User: Which surface of the archaeal TIGR04076 family protein does this minibinder cover?

Target: MYKVTVQVKEVRGNCALGYKPGDTFTIEKFYIKDTGKGICLHALASMLTLLAPLLKGVPATALGIGKQEDTGYTQCPDPGKPYTCGGTVIFELKREKIEEK

Starting binder: SSMDDEIRRLMREMARELARARSEDEEERIVERYMREASRVAERYGYELEMLLLIPNPEDGYIIIIQMKDSEGYIRILMITVRVN

In silico complex, binder last:
Amino acid sequence: MYKVTVQVKEVRGNCALGYKPGDTFTIEKFYIKDTGKGICLHALASMLTLLAPLLKGVPATALGIGKQEDTGYTQCPDPGKPYTCGGTVIFELKREKIEEK
Amino acid sequence: SSMDDEIRRLMREMARELARARSEDEEERIVERYMREASRVAERYGYELEMLLLIPNPEDGYIIIIQMKDSEGYIRILMITVRVN
């Protein structure tokens, strides 16, 4: 069983939730913990089908989202300018094996 | 559907218990119990419960995401907003 930490790597333009590089949220079992900014549901929804296999031990390389087993990358669904007034957020997904209880 | 209604009921009940939990250990026991019940419901309808995510919202209670997969690999996702205040 793994936990997955999602970290903001890059922000281009405007993020309505105010994410900045270094902000994180972590998925362990059923818990999501954040740095106090809350969770962007659009970003979370866009990664759900990637999160379930990562938590179960499918490597990021097999999912096609990374060059290393334990590290993958996604982006928020906002395509940014010129198509929206918002911006683009790049997320890093790092998995770590956890001890079973 | 009848499965969705049963799972929504279980998640509303879970959220009410979670609102009264006094420790992270108690929260884990509550969620694990309700995950077992939700898994039994899903199994009756031909689904395997794959993932439950609990997103606390201090002003509105909880947002609960449940991802399930049937025997053919099709995925069903429920997003349930529960207010506890």

Reply: It covers the target's strand and loop residues from Lys29 to Ile32, plus a hydrophobic helical face bearing Leu44, Leu48 and Ala52. The binder meets them with its second helix and three strands. All structures and binding effects here are computed estimates, untested by experiment.

User: What comes of changing the binder's leucine 52 to aspartate, proline 56 to methionine and glutamine 67 to tyrosine?

Reply: Predicted affinity falls, and the variant has no reliable placement. Binder Leu52 originally grazes target Phe30, so a charge there may be unwelcome, but the replacements cannot be judged separately.

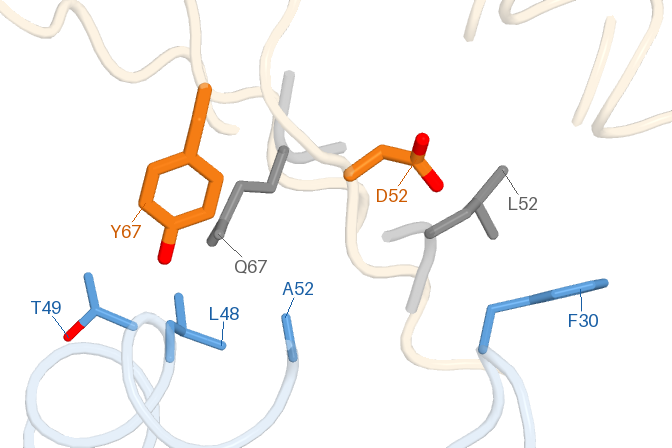
Glutamine 67 to tyrosine and leucine 52 to aspartate near target Phe30, Leu48, Thr49 and Ala52, with old side chains gray, new ones orange and target residues blue. These views use one predicted model apiece and draw its polar contacts as dashes; the text counts only contacts that most of the models share.

User: And isoleucine 55 to alanine with isoleucine 75 to arginine?

Reply: Predicted affinity holds about level, so the parent sequence stays. On the first strand, the smaller Ala55 still reaches target Ile32; on the third, Arg75 rests against target Thr49.

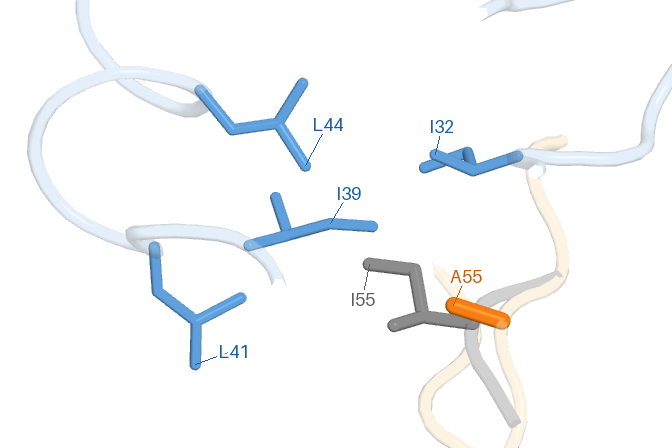
Isoleucine 55 to alanine near target Ile32 and Ile39.

User: Glutamate 32 to leucine, leucine 52 to valine, leucine 53 to methionine and leucine 54 to tryptophan?

Reply: This variant underperforms in silico and lacks a dependable pose. In the parent sequence, Leu53 touches target Ile32 and Leu54 forms a backbone hydrogen bond with target Phe30. Remodeling that strand may disturb both.

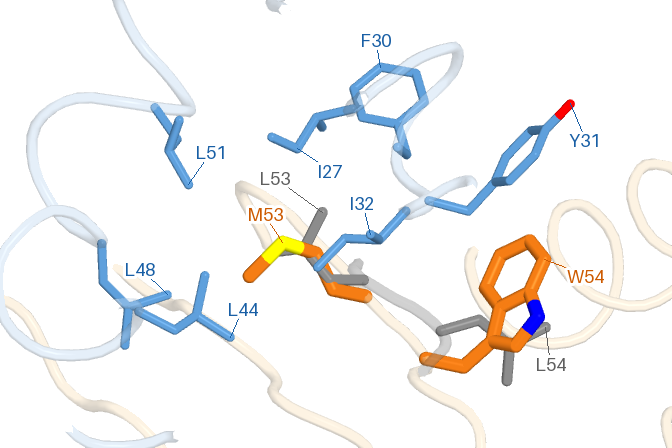
Leucine 53 to methionine and leucine 54 to tryptophan near target Phe30, Tyr31 and Ile32.

User: What about glutamate 50 to tryptophan, leucine 53 to valine and isoleucine 63 to tryptophan?

Reply: It is expected to be a weaker binder, with its placement unresolved. Valine may fall short of target Ile32, or tryptophan 63 may crowd target Leu41.

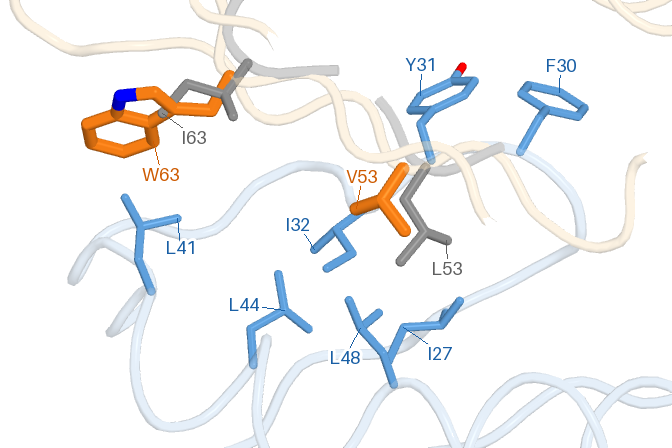
Leucine 53 to valine and isoleucine 63 to tryptophan near target Ile32 and Leu41.

User: Glutamate 28 to arginine with isoleucine 65 to histidine?

Reply: The pair is predicted to destabilize the complex, and no clear pose emerges. Arginine could repel target Lys29, formerly Glu28's salt-bridge partner, while histidine brings polarity to the second strand where Ile65 meets target Leu44 and Leu48.

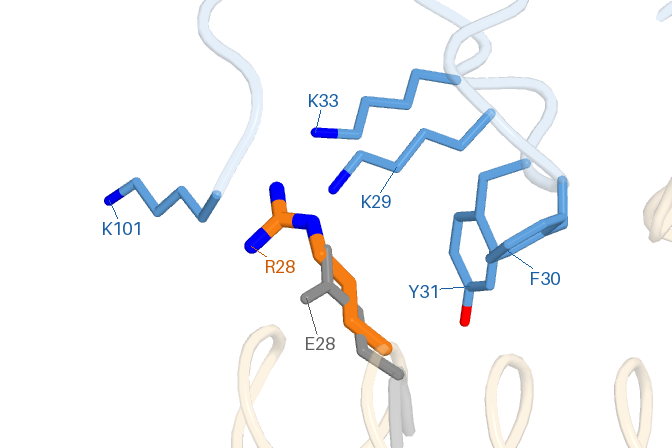
Glutamate 28 to arginine near target Lys29 and Phe30.

User: Glutamate 28 to aspartate?

Reply: Predicted affinity rises, and this becomes the parent sequence. On the second helix, Asp28 keeps the salt bridge to target Lys29 and trades contact with Phe30 for hydrogen bonds to Tyr31. Binder Leu54 adds backbone pairing with target Ile32, suggesting that the shorter acid lets the strands settle together.

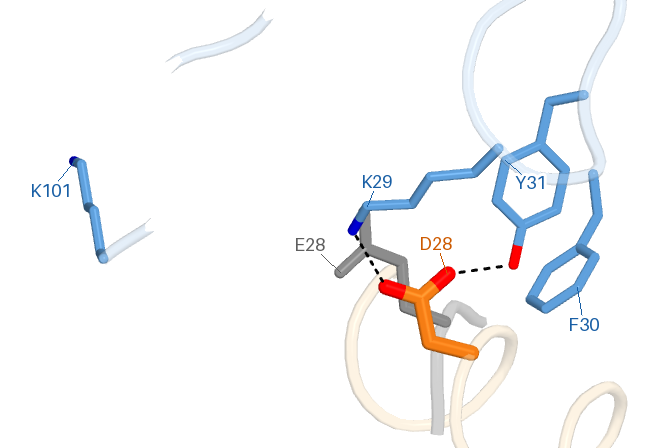
Glutamate 28 to aspartate near target Lys29 and Tyr31.

User: Methionine 35 to tyrosine, leucine 52 to valine, leucine 53 to isoleucine and proline 56 to tryptophan?

Reply: The variant underperforms badly in silico, without a credible pose. Binder Met35 and Leu53 both contact target Phe30 beforehand, and reshaping them may spoil that fit.

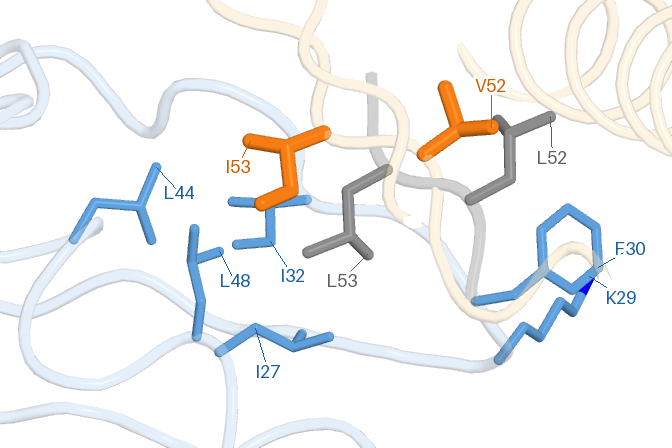
Leucine 53 to isoleucine and leucine 52 to valine near target Phe30 and Ile32.

User: Methionine 35 to proline with leucine 53 to tyrosine?

Reply: Predicted affinity falls sharply, and the binding arrangement is uncertain. Proline can disrupt the second helix, and tyrosine may be too large beside target Phe30 and Ile32.

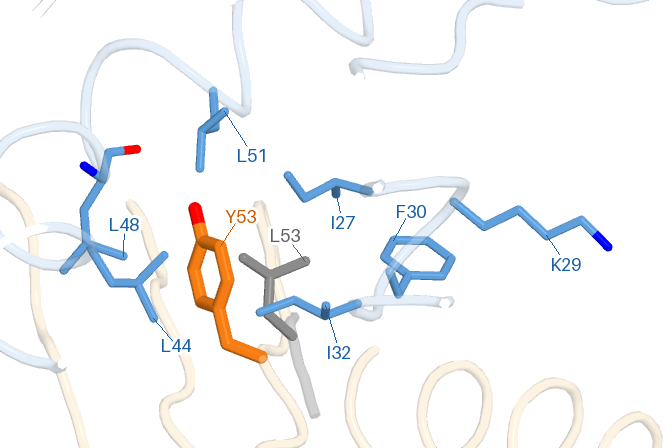
Leucine 53 to tyrosine near target Phe30 and Ile32.

User: Glutamate 50 to asparagine, leucine 52 to valine, leucine 54 to glycine and isoleucine 77 to leucine?

Reply: A much weaker binder is expected, with no trustworthy placement. Glycine removes the side chain lying against target Tyr31 and could loosen the paired strand, though the other replacements may contribute.

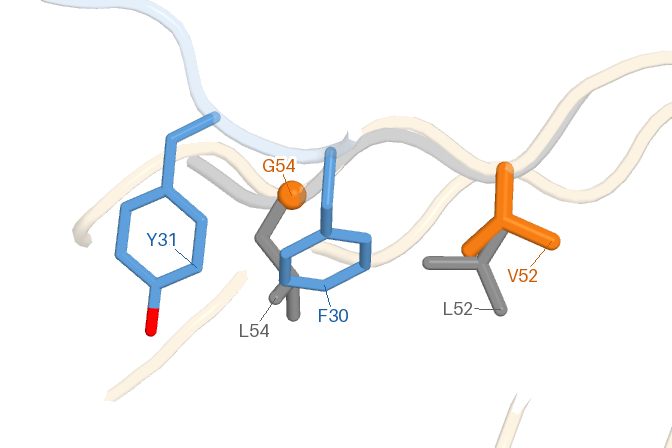
Leucine 54 to glycine and leucine 52 to valine near target Phe30 and Tyr31.

User: Leucine 54 to isoleucine?

Reply: It performs about equally in silico and is not carried forward. Isoleucine, similar in size and suited to strands, preserves the backbone bonds to target Phe30 and Ile32 and the contact with Tyr31.

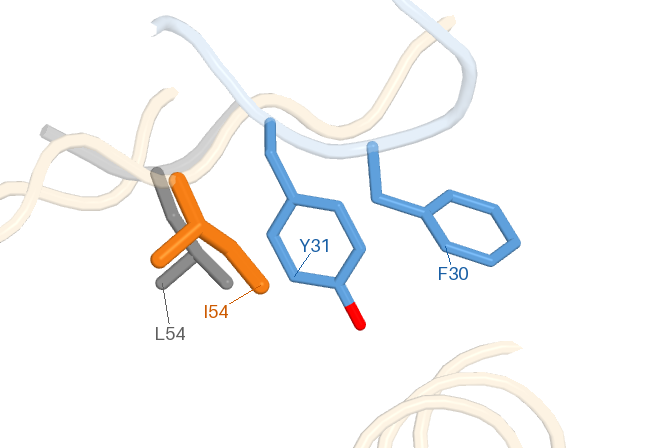
Leucine 54 to isoleucine near target Phe30 and Tyr31.

User: And leucine 54 to phenylalanine?

Reply: This is predicted to destabilize the complex. The ring touches target Phe30 and Tyr31, but the backbone bond to Ile32 disappears, suggesting that bulk interferes with strand pairing.

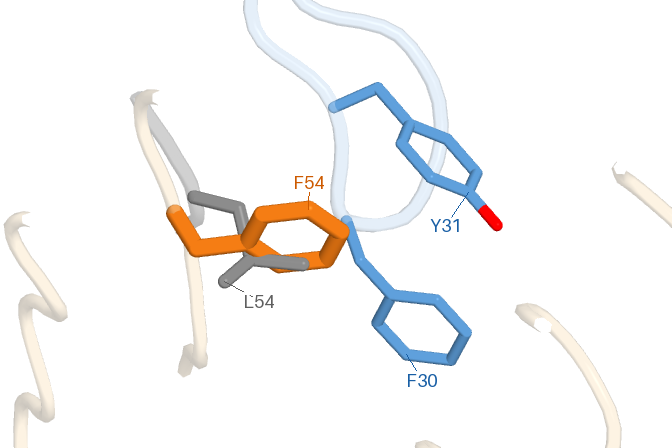
Leucine 54 to phenylalanine near target Phe30 and Tyr31.

User: Valine 31 to isoleucine, leucine 53 to isoleucine, leucine 54 to phenylalanine and isoleucine 75 to leucine?

Reply: Predicted affinity falls. The binder shifts, with residues 31 and 53 leaving target Phe30 and Phe54 losing its backbone bond to it. New salt bridges to target Lys33 apparently do not compensate.

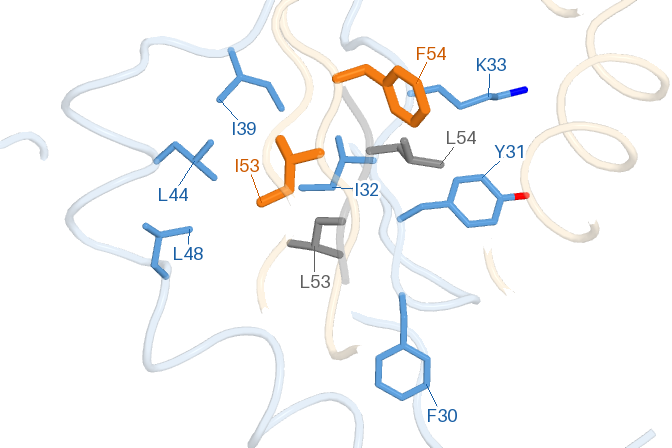
Leucine 53 to isoleucine and leucine 54 to phenylalanine near target Phe30, Ile32 and Lys33.

User: Glutamate 27 to methionine with isoleucine 55 to histidine?

Reply: The pair outperforms in silico and joins the parent sequence. Met27 lies against target Tyr31, which glutamate only brushes. His55 retains contact with target Ile32, reaches Ile39 and hydrogen bonds to Asp34, plausibly suiting this partly polar spot. Either replacement could account for the gain.

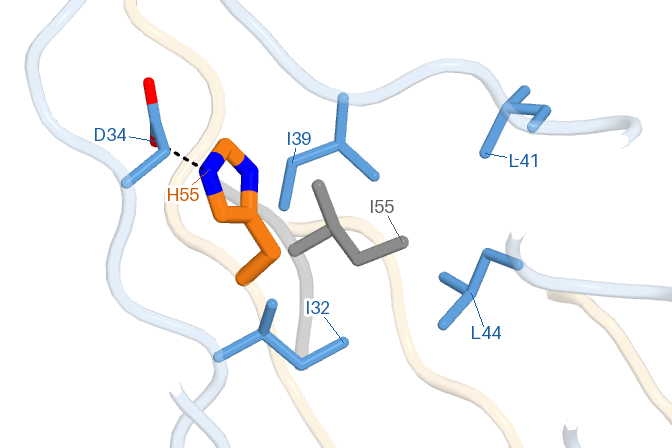
Isoleucine 55 to histidine near target Ile32, Asp34 and Ile39.

User: Methionine 35 to aspartate, leucine 54 to isoleucine, proline 58 to lysine and isoleucine 80 to glutamine?

Reply: Together they are predicted to stabilize the complex, and all are kept. Asp35 still touches target Phe30, Ile54 retains its backbone pairing, and Lys58 and Gln80 make no lasting target contact. Binder Leu52 closes on Phe30, but Glu24 loses its salt bridges, so the contacts offer no clear explanation.

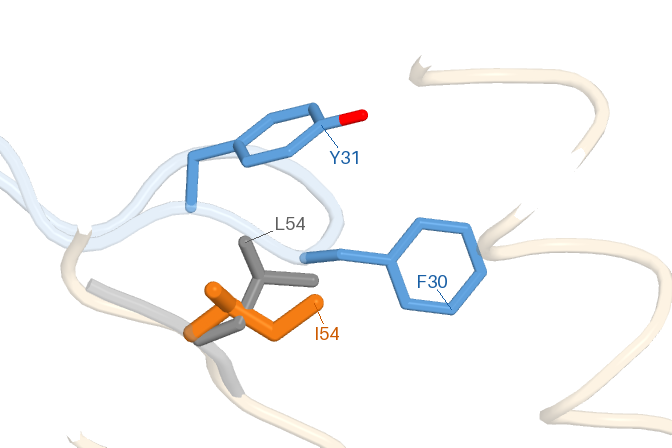
Leucine 54 to isoleucine near target Phe30 and Tyr31.

User: Valine 31 to alanine with histidine 55 to phenylalanine?

Reply: Predicted affinity falls steeply. Phe55 reaches further, to target Leu41 and Leu44, but cannot hydrogen bond to Asp34. Ala31 keeps target Phe30 and lets go of Tyr31, and binder Asp28 loses a hydrogen bond to Tyr31. The lost polar bonds may outweigh the added hydrophobic contact.

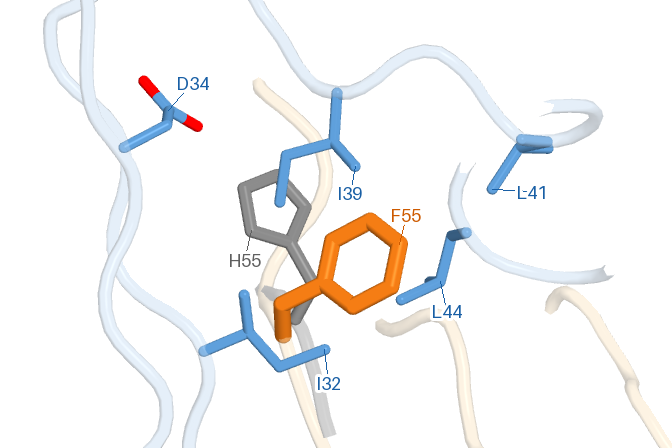
Histidine 55 to phenylalanine near target Asp34, Leu41 and Leu44.

User: Glutamate 50 to aspartate?

Reply: Predicted affinity barely moves, so the parent sequence stands. On the first strand, Asp50 gains a salt bridge to target Lys56 but loses contact with Ala52, perhaps an even trade.

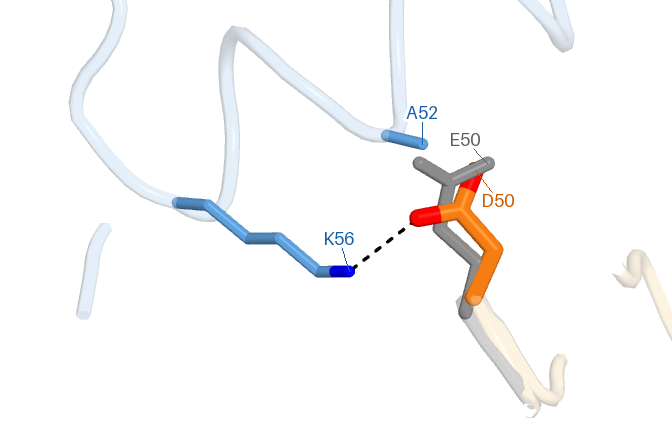
Glutamate 50 to aspartate near target Ala52 and Lys56.

User: Aspartate 5 to arginine, valine 31 to alanine and proline 56 to lysine?

Reply: This is expected to be a stronger binder and becomes the parent sequence. Binder Arg5 and Lys56 make no persistent target contact. The smaller Ala31 may make room for Met27 and Ile54, which regain contact with target Tyr31. Its presence here also points toward Phe55 as the earlier liability.

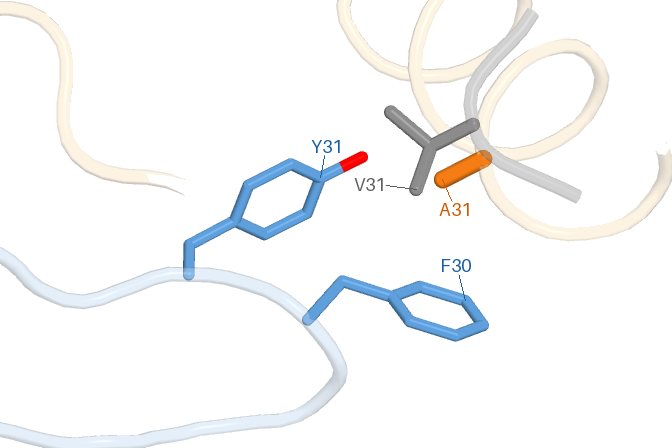
Valine 31 to alanine near target Phe30 and Tyr31.

User: Glutamine 67 to phenylalanine?

Reply: It is predicted to destabilize the complex severely. From the second strand, the ring presses against target Leu48, Thr49 and Ala52, which glutamine only skims. Binder Leu53 loses target Ile27 and Phe30, and Ile65 loses Leu48, so the ring may prop the surfaces apart.

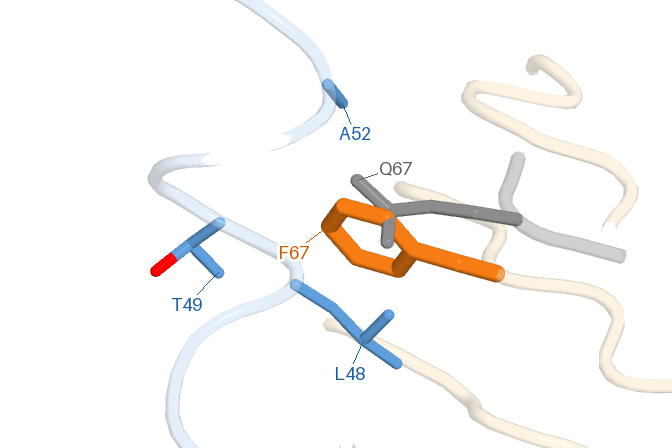
Glutamine 67 to phenylalanine near target Leu48, Thr49 and Ala52.

User: Glutamate 32 to isoleucine, leucine 53 to glutamate and isoleucine 54 to tryptophan?

Reply: A far weaker binder is expected, and its position cannot be assigned confidently. Glu53 would put charge among target Ile27, Phe30 and Ile32, while Trp54 could strain the backbone pairing.

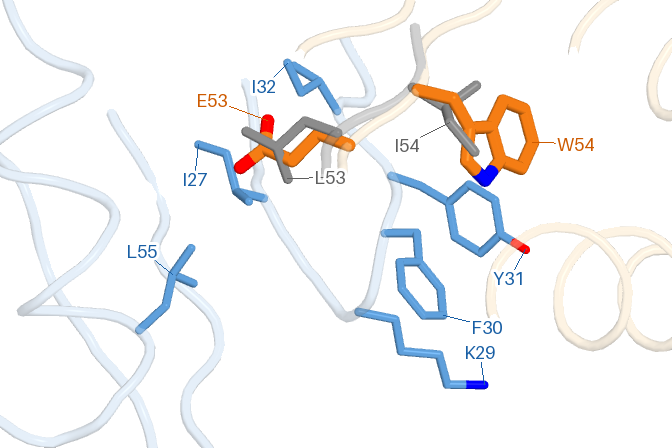
Leucine 53 to glutamate and isoleucine 54 to tryptophan near target Ile27, Phe30 and Ile32, with the variant overlaid on the earlier design's pose.

User: Which design comes out best, and what does this target want?

Reply: The variant that adds Arg5, Ala31 and Lys56 ranks highest, far outperforming the start in silico with a confidently modeled interface. It also inherits Met27, Asp28, Asp35, Ile54, His55, Lys58 and Gln80.

Final binder: SSMDREIRRLMREMARELARARSEDEMDRIAERYDREASRVAERYGYELEMLLIHKNKEDGYIIIIQMKDSEGYIRILMQTVRVN

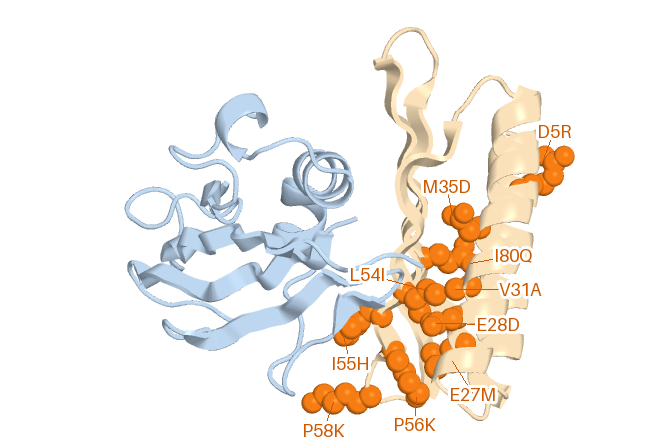
The final complex, with the target pale blue, the binder pale orange and side chains that differ from the start as orange spheres.

The predictions favor a binder strand paired with the backbone of target Phe30 and Ile32, with leucine or isoleucine at binder position 54. Beside it, they favor keeping Leu53 against the hydrophobic patch and a histidine at 55 that can bond to target Asp34, although neither position is varied alone. The binder's helix does best with a short acid at 28 for target Lys29 and Tyr31, and accommodates methionine at 27 and alanine at 31. Nonpolar binder residues Met51, Ile63, Ile65, Ile77 and Met79 cover the target's helical face.

The predictions disfavor phenylalanine at binder positions 54 and 67, and probably at 55. Less certainly, they argue against charge at 53 or a positive residue at 28. Extra hydrophobic contact appears unhelpful when it costs backbone pairing or existing close fits.